Minibinder design against a NifU N-terminal domain protein

A loop cysteine, flanked by leucine and glycine, sits in the middle of this site on the NIF system FeS cluster assembly NifU N-terminal domain-containing protein from Rhodospirillaceae. The binder is a helical minibinder of 91 residues. All structures and binding effects here are model predictions, and experiments might show something different.

Target sequence: MPDNFYHEKIIKFARSSRLRIPIENPIYTAKVSNPLCGDRVTIDFAIEENIIKTIGLNVRACALCEAASEVLAVQSVGCEPKDLVSIYESLKTYLSGTQKFIPWDDLTMFEPVRAVTARHDCVLLPFAAANKAFQ

Starting binder sequence: SKELLKKLKKELSEHEVDMARKIIRDLREADKKSPETKKKVQEKTRLRIELMYSPEMEKLFLLELKKVGLSPESKKVFLEAIEKSRKEFNQ

Structure prediction before any mutation:
Amino acid sequence: MPDNFYHEKIIKFARSSRLRIPIENPIYTAKVSNPLCGDRVTIDFAIEENIIKTIGLNVRACALCEAASEVLAVQSVGCEPKDLVSIYESLKTYLSGTQKFIPWDDLTMFEPVRAVTARHDCVLLPFAAANKAFQ
Amino acid sequence: SKELLKKLKKELSEHEVDMARKIIRDLREADKKSPETKKKVQEKTRLRIELMYSPEMEKLFLLELKKVGLSPESKKVFLEAIEKSRKEFNQ
């Protein structure tokens, strides 16, 4: 592994995630956490005609989870909620190594995480939150 | 050092720094508890270190360890968990 696991793109996206703010009184919202490490993601969505228009975030987590939250925030705009189910499943198979295809270009920043099984949940947590928000 | 911590804070989240400190504090407090409680906290520590491990986190763990007096047993558990996680990370 490189001397710097948190490479420049991960750090940039993590910092961007911290600038995002929650949606006030959101209809579509969820909070998920990993009780062992204390990572916590709250994600909100505003939807118009079944299309995601706006994302709210409040993330207190590791830099990987912060970066993954930002990828979700950037790439989910213009998607339908059901597309987030498909992305979550694709990300799981991508990280596990059973599939090399990854539909969202920015998720390629997590290629080094594939070899580090313990860190997979850090990347997946915001996507789990997003799917819960539409349940 | 203070300069190392400053550089690590540019790469690590506030949460990661807080958790490194909490893990070590929890071990220190467990040194004062029953053998059963101490063993449970030590097992949780191994899992937490594995879950959070990166080269950046290792540097932070070692920096924070120098600030806190742990029993020899708890210090050994902490360092062995880091070493095990480093080996798995580098595979």
């Amino acid at each position: 592994m490189p001397d710097n696991f948190y490479h420049e793109k991960i750090i940039k996206f993590a910092r961007s995630s911290r600038l995002r703010i929650p949606i006030e009184n959101p209809i579509y919202t969820a909070k998920v956490s990993n009780p062992l490490c204390g990572d916590r993601v709250t994600i909100d969505f505003a939807i118009e005609e079944n299309i995601i228009k706006t994302i709210g975030l409040n993330v207190r987590a590791c830099a990987l989870c912060e970066a993954a939250s930002e990828v979700l925030a950037v790439q989910s705009v213009g998607c339908e909620p059901k597309d987030l189910v498909s992305i979550y499943e694709s990300l799981k198979t991508y990280l596990s190594g059973t599939q090399k295809f990854i539909p969202w270009d920015d998720l390629t920043m997590f290629e080094p995480v594939r070899a580090v099984t313990a860190r997979h949940d850090c990347v997946l947590l915001p996507f789990a939150a997003a799917n819960k928000a539409f349940q | 050092s203070k300069e190392l911590l400053k550089k690590l804070k540019k790469e690590l989240s506030e949460h990661e720094v807080d958790m490194a400190r909490k893990i070590i504090r929890d071990l220190r407090e467990a040194d004062k508890k029953s053998p059963e409680t101490k063993k449970k906290v030590q097992e949780k520590t191994r899992l937490r270190i594995e879950l959070m491990y990166s080269p950046e986190m290792e540097k932070l763990f070692l920096l924070e360890l120098k600030k806190v007096g742990l029993s020899p047993e708890s210090k050994k558990v902490f360092l062995e968990a880091i070493e095990k996680s480093r080996k798995e990370f580098n595979q």

Each trial makes one edit to the binder and compares the result with the parent sequence, meaning the best design so far.

Trial 1 makes E56Y in helix 4, where the glutamate hydrogen-bonds to the backbone of target F5 and Y6 and rests against Y6. The edit is predicted to impair binding severely. The model finds no reliable placement for the binder, perhaps because a bulky ring fits poorly so close to the target backbone.

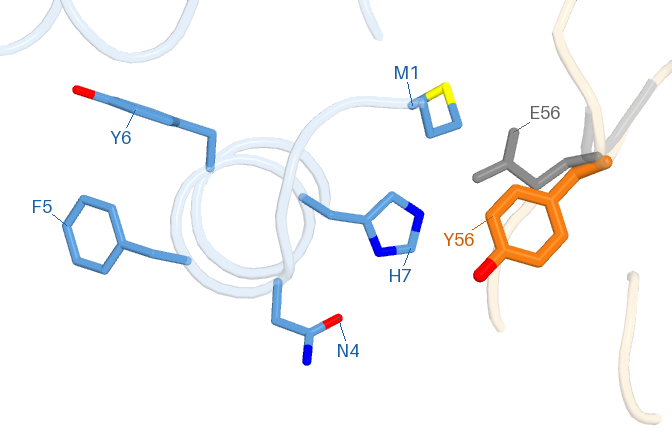
E56Y is shown near target N4, F5 and Y6, with the old side chain in gray, the new one in orange and target residues in blue. Here and below, any dashes link polar atoms that lie close in one sampled model; the text counts only contacts that most of the models share.

Trial 2 tries E56W, replacing the same glutamate beside target F5 and Y6. This too is predicted to diminish binding greatly. Again no dependable complex emerges, which suggests that this position suits a flexible acid better than a large aromatic.

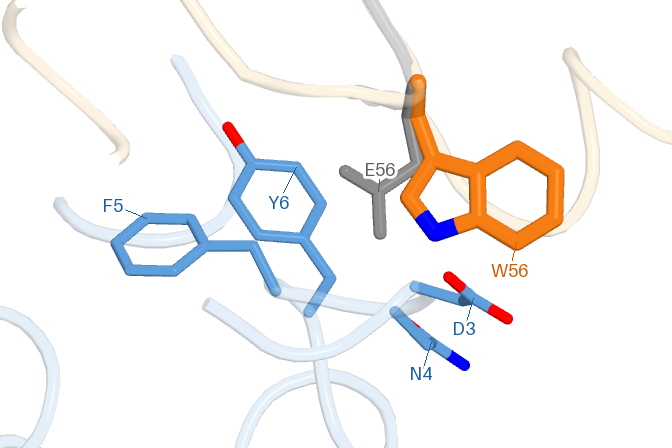
E56W is laid onto the parent's pose beside target D3, N4, F5 and Y6.

Trial 3 makes E11Y in helix 1, where the glutamate only grazes target N4, Y6, I11 and A63. The change is predicted to boost binding greatly, and it enters the parent sequence. The tyrosine lies against target N4, Y6 and I11, although binder E56 loses its hydrogen bond to the Y6 backbone. The ring probably covers a partly hydrophobic patch that glutamate leaves exposed.

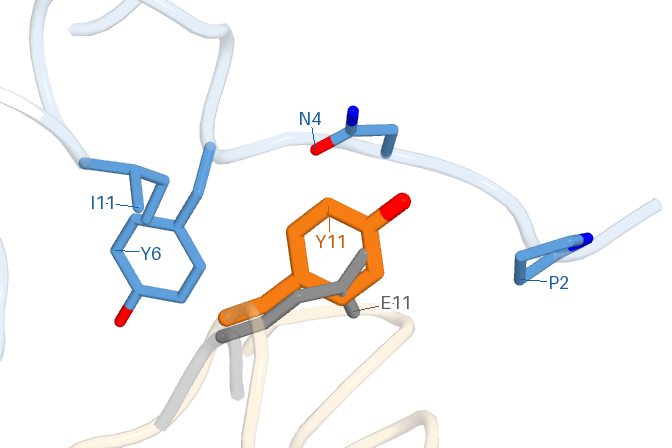
E11Y is shown with target P2, N4, Y6 and I11.

Trial 4 reverses a charge in helix 3 with E50K, at a glutamate that scarcely reaches target A118. The edit is predicted to improve binding and is carried forward. The lysine settles against A118, plausibly because its longer hydrocarbon stem can meet the alanine's methyl group.

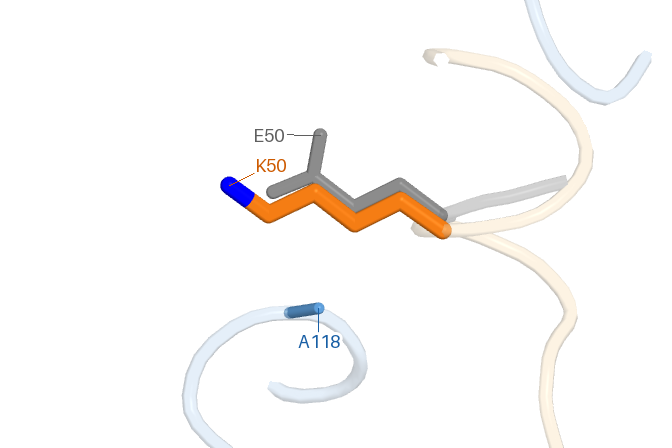
E50K appears beside target A118.

Trial 5, L12A, shortens a leucine that leans on target Y6 from the loop after helix 1. Binding is predicted to diminish sharply. Alanine makes no lasting contact, binder E16 loses its hydrogen bond to the target A63 backbone, and binder M52 leaves target C37. The leucine's bulk seems both to cover Y6 and to help seat other residues.

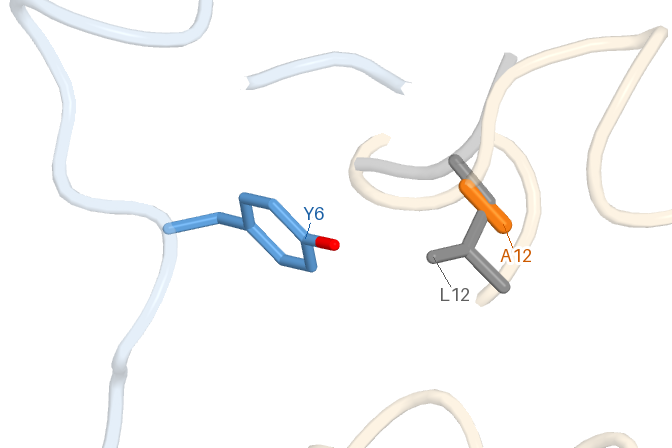
L12A is shown next to target Y6.

Trial 6 makes S13L in the same loop, where the serine hydrogen-bonds to the backbone of target A61. Leucine is predicted to impair binding heavily, and the binder's placement becomes uncertain. A likely cause is that the new side chain needs more room and has no hydroxyl to offer the backbone.

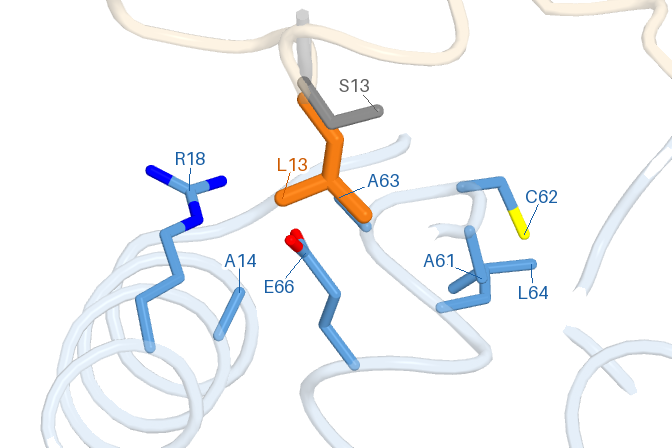
S13L is overlaid on the parent's pose near target R18, A61, C62 and A63.

Trial 7 introduces E16W in helix 2. The glutamate touches target C62 and hydrogen-bonds to Y6 and the A63 backbone. The edit is predicted to diminish binding greatly, with no trustworthy bound arrangement. Losing the carboxylate probably leaves polar groups on the target without a partner, and the indole may add crowding.

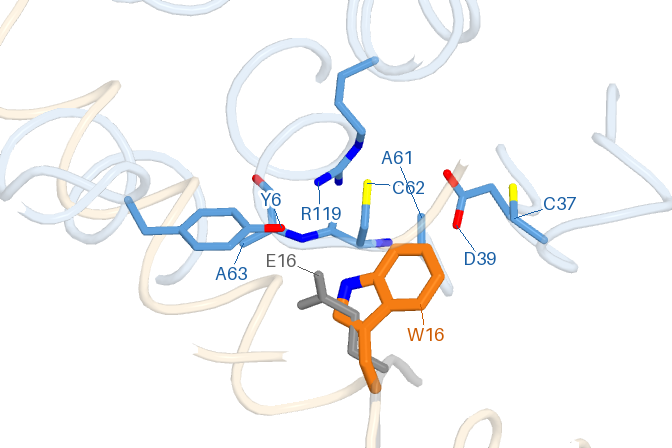
E16W is laid onto the parent's pose among target Y6, C62, A63 and R119.

Trial 8 tests Y53W in the loop after helix 3, where the tyrosine uses its backbone to hydrogen-bond to target R119. The swap is predicted to impair binding. Tryptophan keeps that bond and binder S54 gains contact with target Y6, so the contacts do not explain the decline.

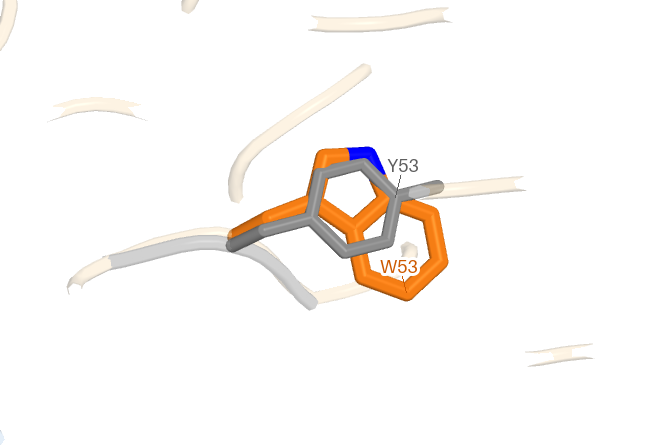
Y53W is shown with no target residue near enough to draw.

Trial 9 makes H15Y in helix 2. In the parent sequence, the histidine hydrogen-bonds to the backbone of target C37 and G38 and nestles against G38, R60 and A61. Tyrosine is predicted to impair binding severely. It retains these contacts, but binder M19 and M52 lose touch with target C37, and binder K44 with target L36. The larger ring may prop the binder away from the cysteine loop.

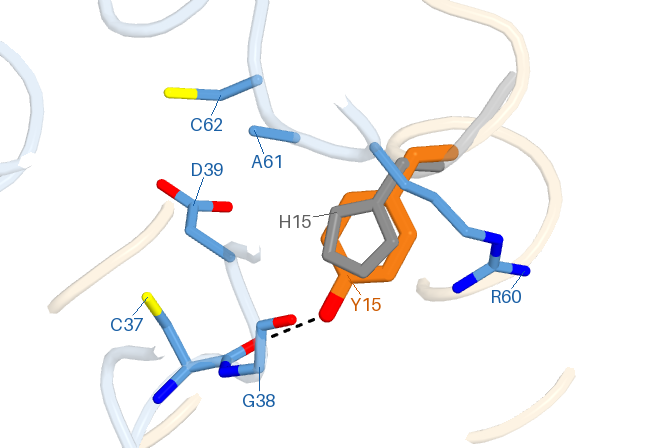
H15Y appears with target C37, G38, D39, R60 and A61.

Trial 10, E16L, replaces the glutamate that meets target Y6, C62 and the A63 backbone. The model predicts greatly diminished binding and cannot dock the binder convincingly. Leucine is close to glutamate in size, which points to lost polar chemistry more than to crowding.

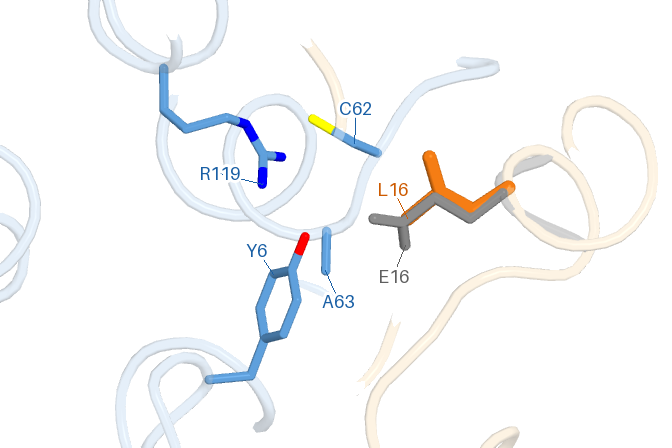
E16L is overlaid on the parent's pose with target Y6, C62, A63 and R119.

Trial 11 makes S54Y in the loop before helix 4, where the serine only brushes target F5, Y6 and R119. This is predicted to impair binding by a wide margin. The tyrosine presses against F5 and Y6, but binder L12 loses its contact with Y6 and binder E16 its bond to the target A63 backbone. The ring appears to win its place at the expense of more useful interactions.

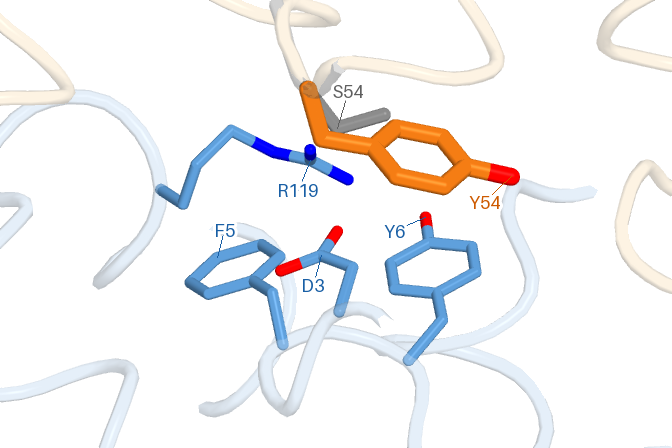
S54Y is shown with target D3, F5, Y6 and R119.

Trial 12 makes L51Q in helix 3. The leucine lies against target L36, and its backbone hydrogen-bonds to target R119. Glutamine is predicted to improve binding and joins the parent sequence. It keeps both contacts and adds hydrogen bonds to target N34 and the C37 backbone. Binder E16 trades its hydrogen bond to target Y6 for a salt bridge with R119, and binder S54 now touches and hydrogen-bonds to Y6. Binder K44 and K50 release target L36 and A118, respectively. The amide probably helps by satisfying polar groups in the cysteine loop, though the wider rearrangement may contribute.

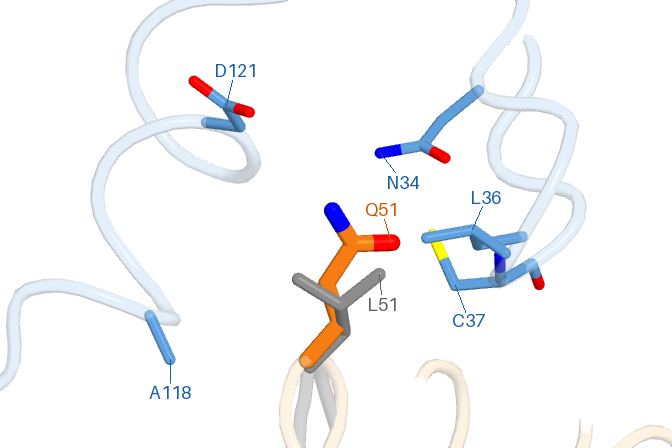
L51Q appears among target N34, L36, C37, A118 and D121.

Trial 13 tries E16M, at the glutamate that now pairs with target R119 while still meeting C62 and the A63 backbone. Methionine is predicted to diminish binding sharply, and the modelled complex is unreliable. Even a flexible nonpolar chain is no substitute, strengthening the inference that the carboxylate matters.

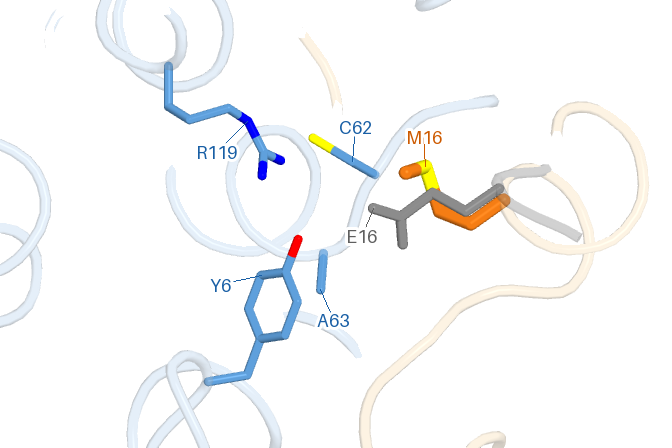
E16M is shown with target Y6, C62, A63 and R119.

Trial 14 makes L47E at a helix 3 leucine resting on target L36. Predicted binding is essentially unchanged, and the parent sequence keeps its leucine. Glutamate also rests on L36, presumably through its methylene groups, while binder Q51 loses its bond to the target C37 backbone.

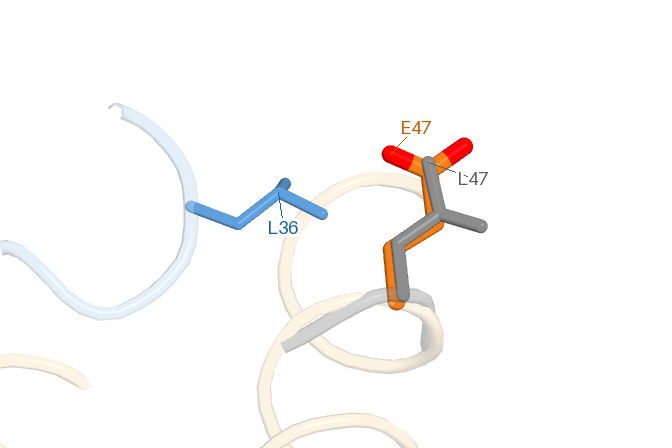
L47E appears beside target L36.

Trial 15, K10D, replaces a helix 1 lysine that has only glancing contact with target I11 and R15. The edit is predicted to diminish binding. The aspartate's backbone hydrogen-bonds to R15 and binder E16 regains its bond to target Y6, but binder Q51 and S54 lose their bonds to the target C37 backbone and Y6, respectively. Those losses may outweigh the gains, especially as the new acid forms no salt bridge with R15.

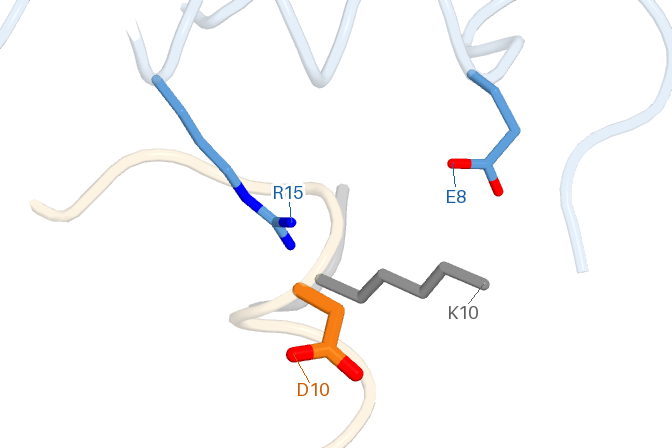
K10D is shown with target E8 and R15.

Trial 16 makes H15E, where the histidine hydrogen-bonds to target D39 and the C37 backbone and sits against G38, R60 and A61. Glutamate is predicted to impair binding severely, leaving no well-defined placement. It lacks the compact ring that seems to fit here, and D39 may repel its charge.

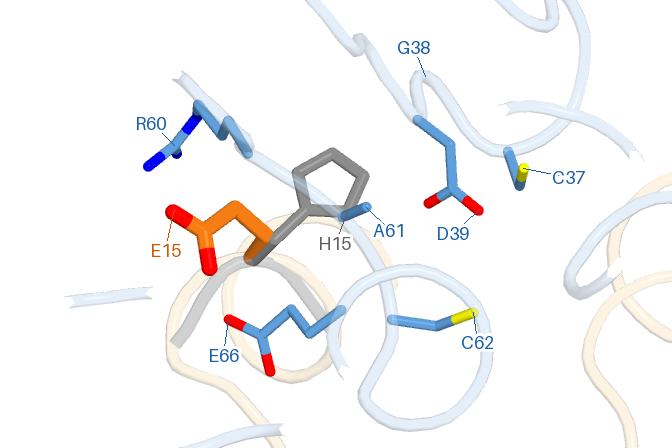
H15E is laid onto the parent's pose near target C37, G38, D39, R60 and A61.

The best design carries E11Y, E50K and L51Q. Together these edits are predicted to boost binding greatly over the starting binder, and the interface is modelled with confidence.

Final binder sequence: SKELLKKLKKYLSEHEVDMARKIIRDLREADKKSPETKKKVQEKTRLRIKQMYSPEMEKLFLLELKKVGLSPESKKVFLEAIEKSRKEFNQ

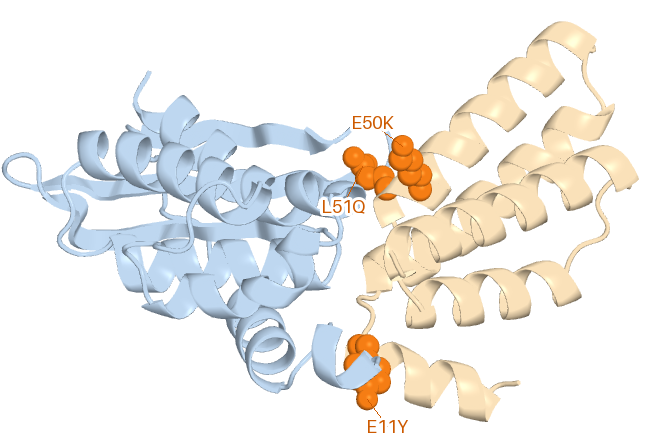
The whole final complex is shown with the target in pale blue, the binder in pale orange and the side chains that differ from the start as orange spheres.

The predictions favor a binder that meets the target's two cysteine-bearing loops with closely fitted polar side chains. These are a small hydroxyl at binder position 13 for the A61 backbone, histidine at 15 for the C37 backbone and D39, glutamate at 16 for the A63 backbone and R119, and glutamine at 51 for N34 and the C37 backbone. Around target Y6 and I11 they favor hydrophobic cover from binder Y11 and L12, with a small residue at 54 and glutamate at 56. Lysine is preferred to glutamate at 50, although its contact with target A118 does not persist, and position 47 accepts leucine or glutamate. Binder D18, M19, R48, M52 and F89 also contact the target but are untested.

The predictions argue against nonpolar replacements at 13 and 16, trimming L12, exchanging H15 for tyrosine or glutamate, and placing aromatic rings at 54 or 56. Less strongly, they disfavor tryptophan at 53 and aspartate at 10.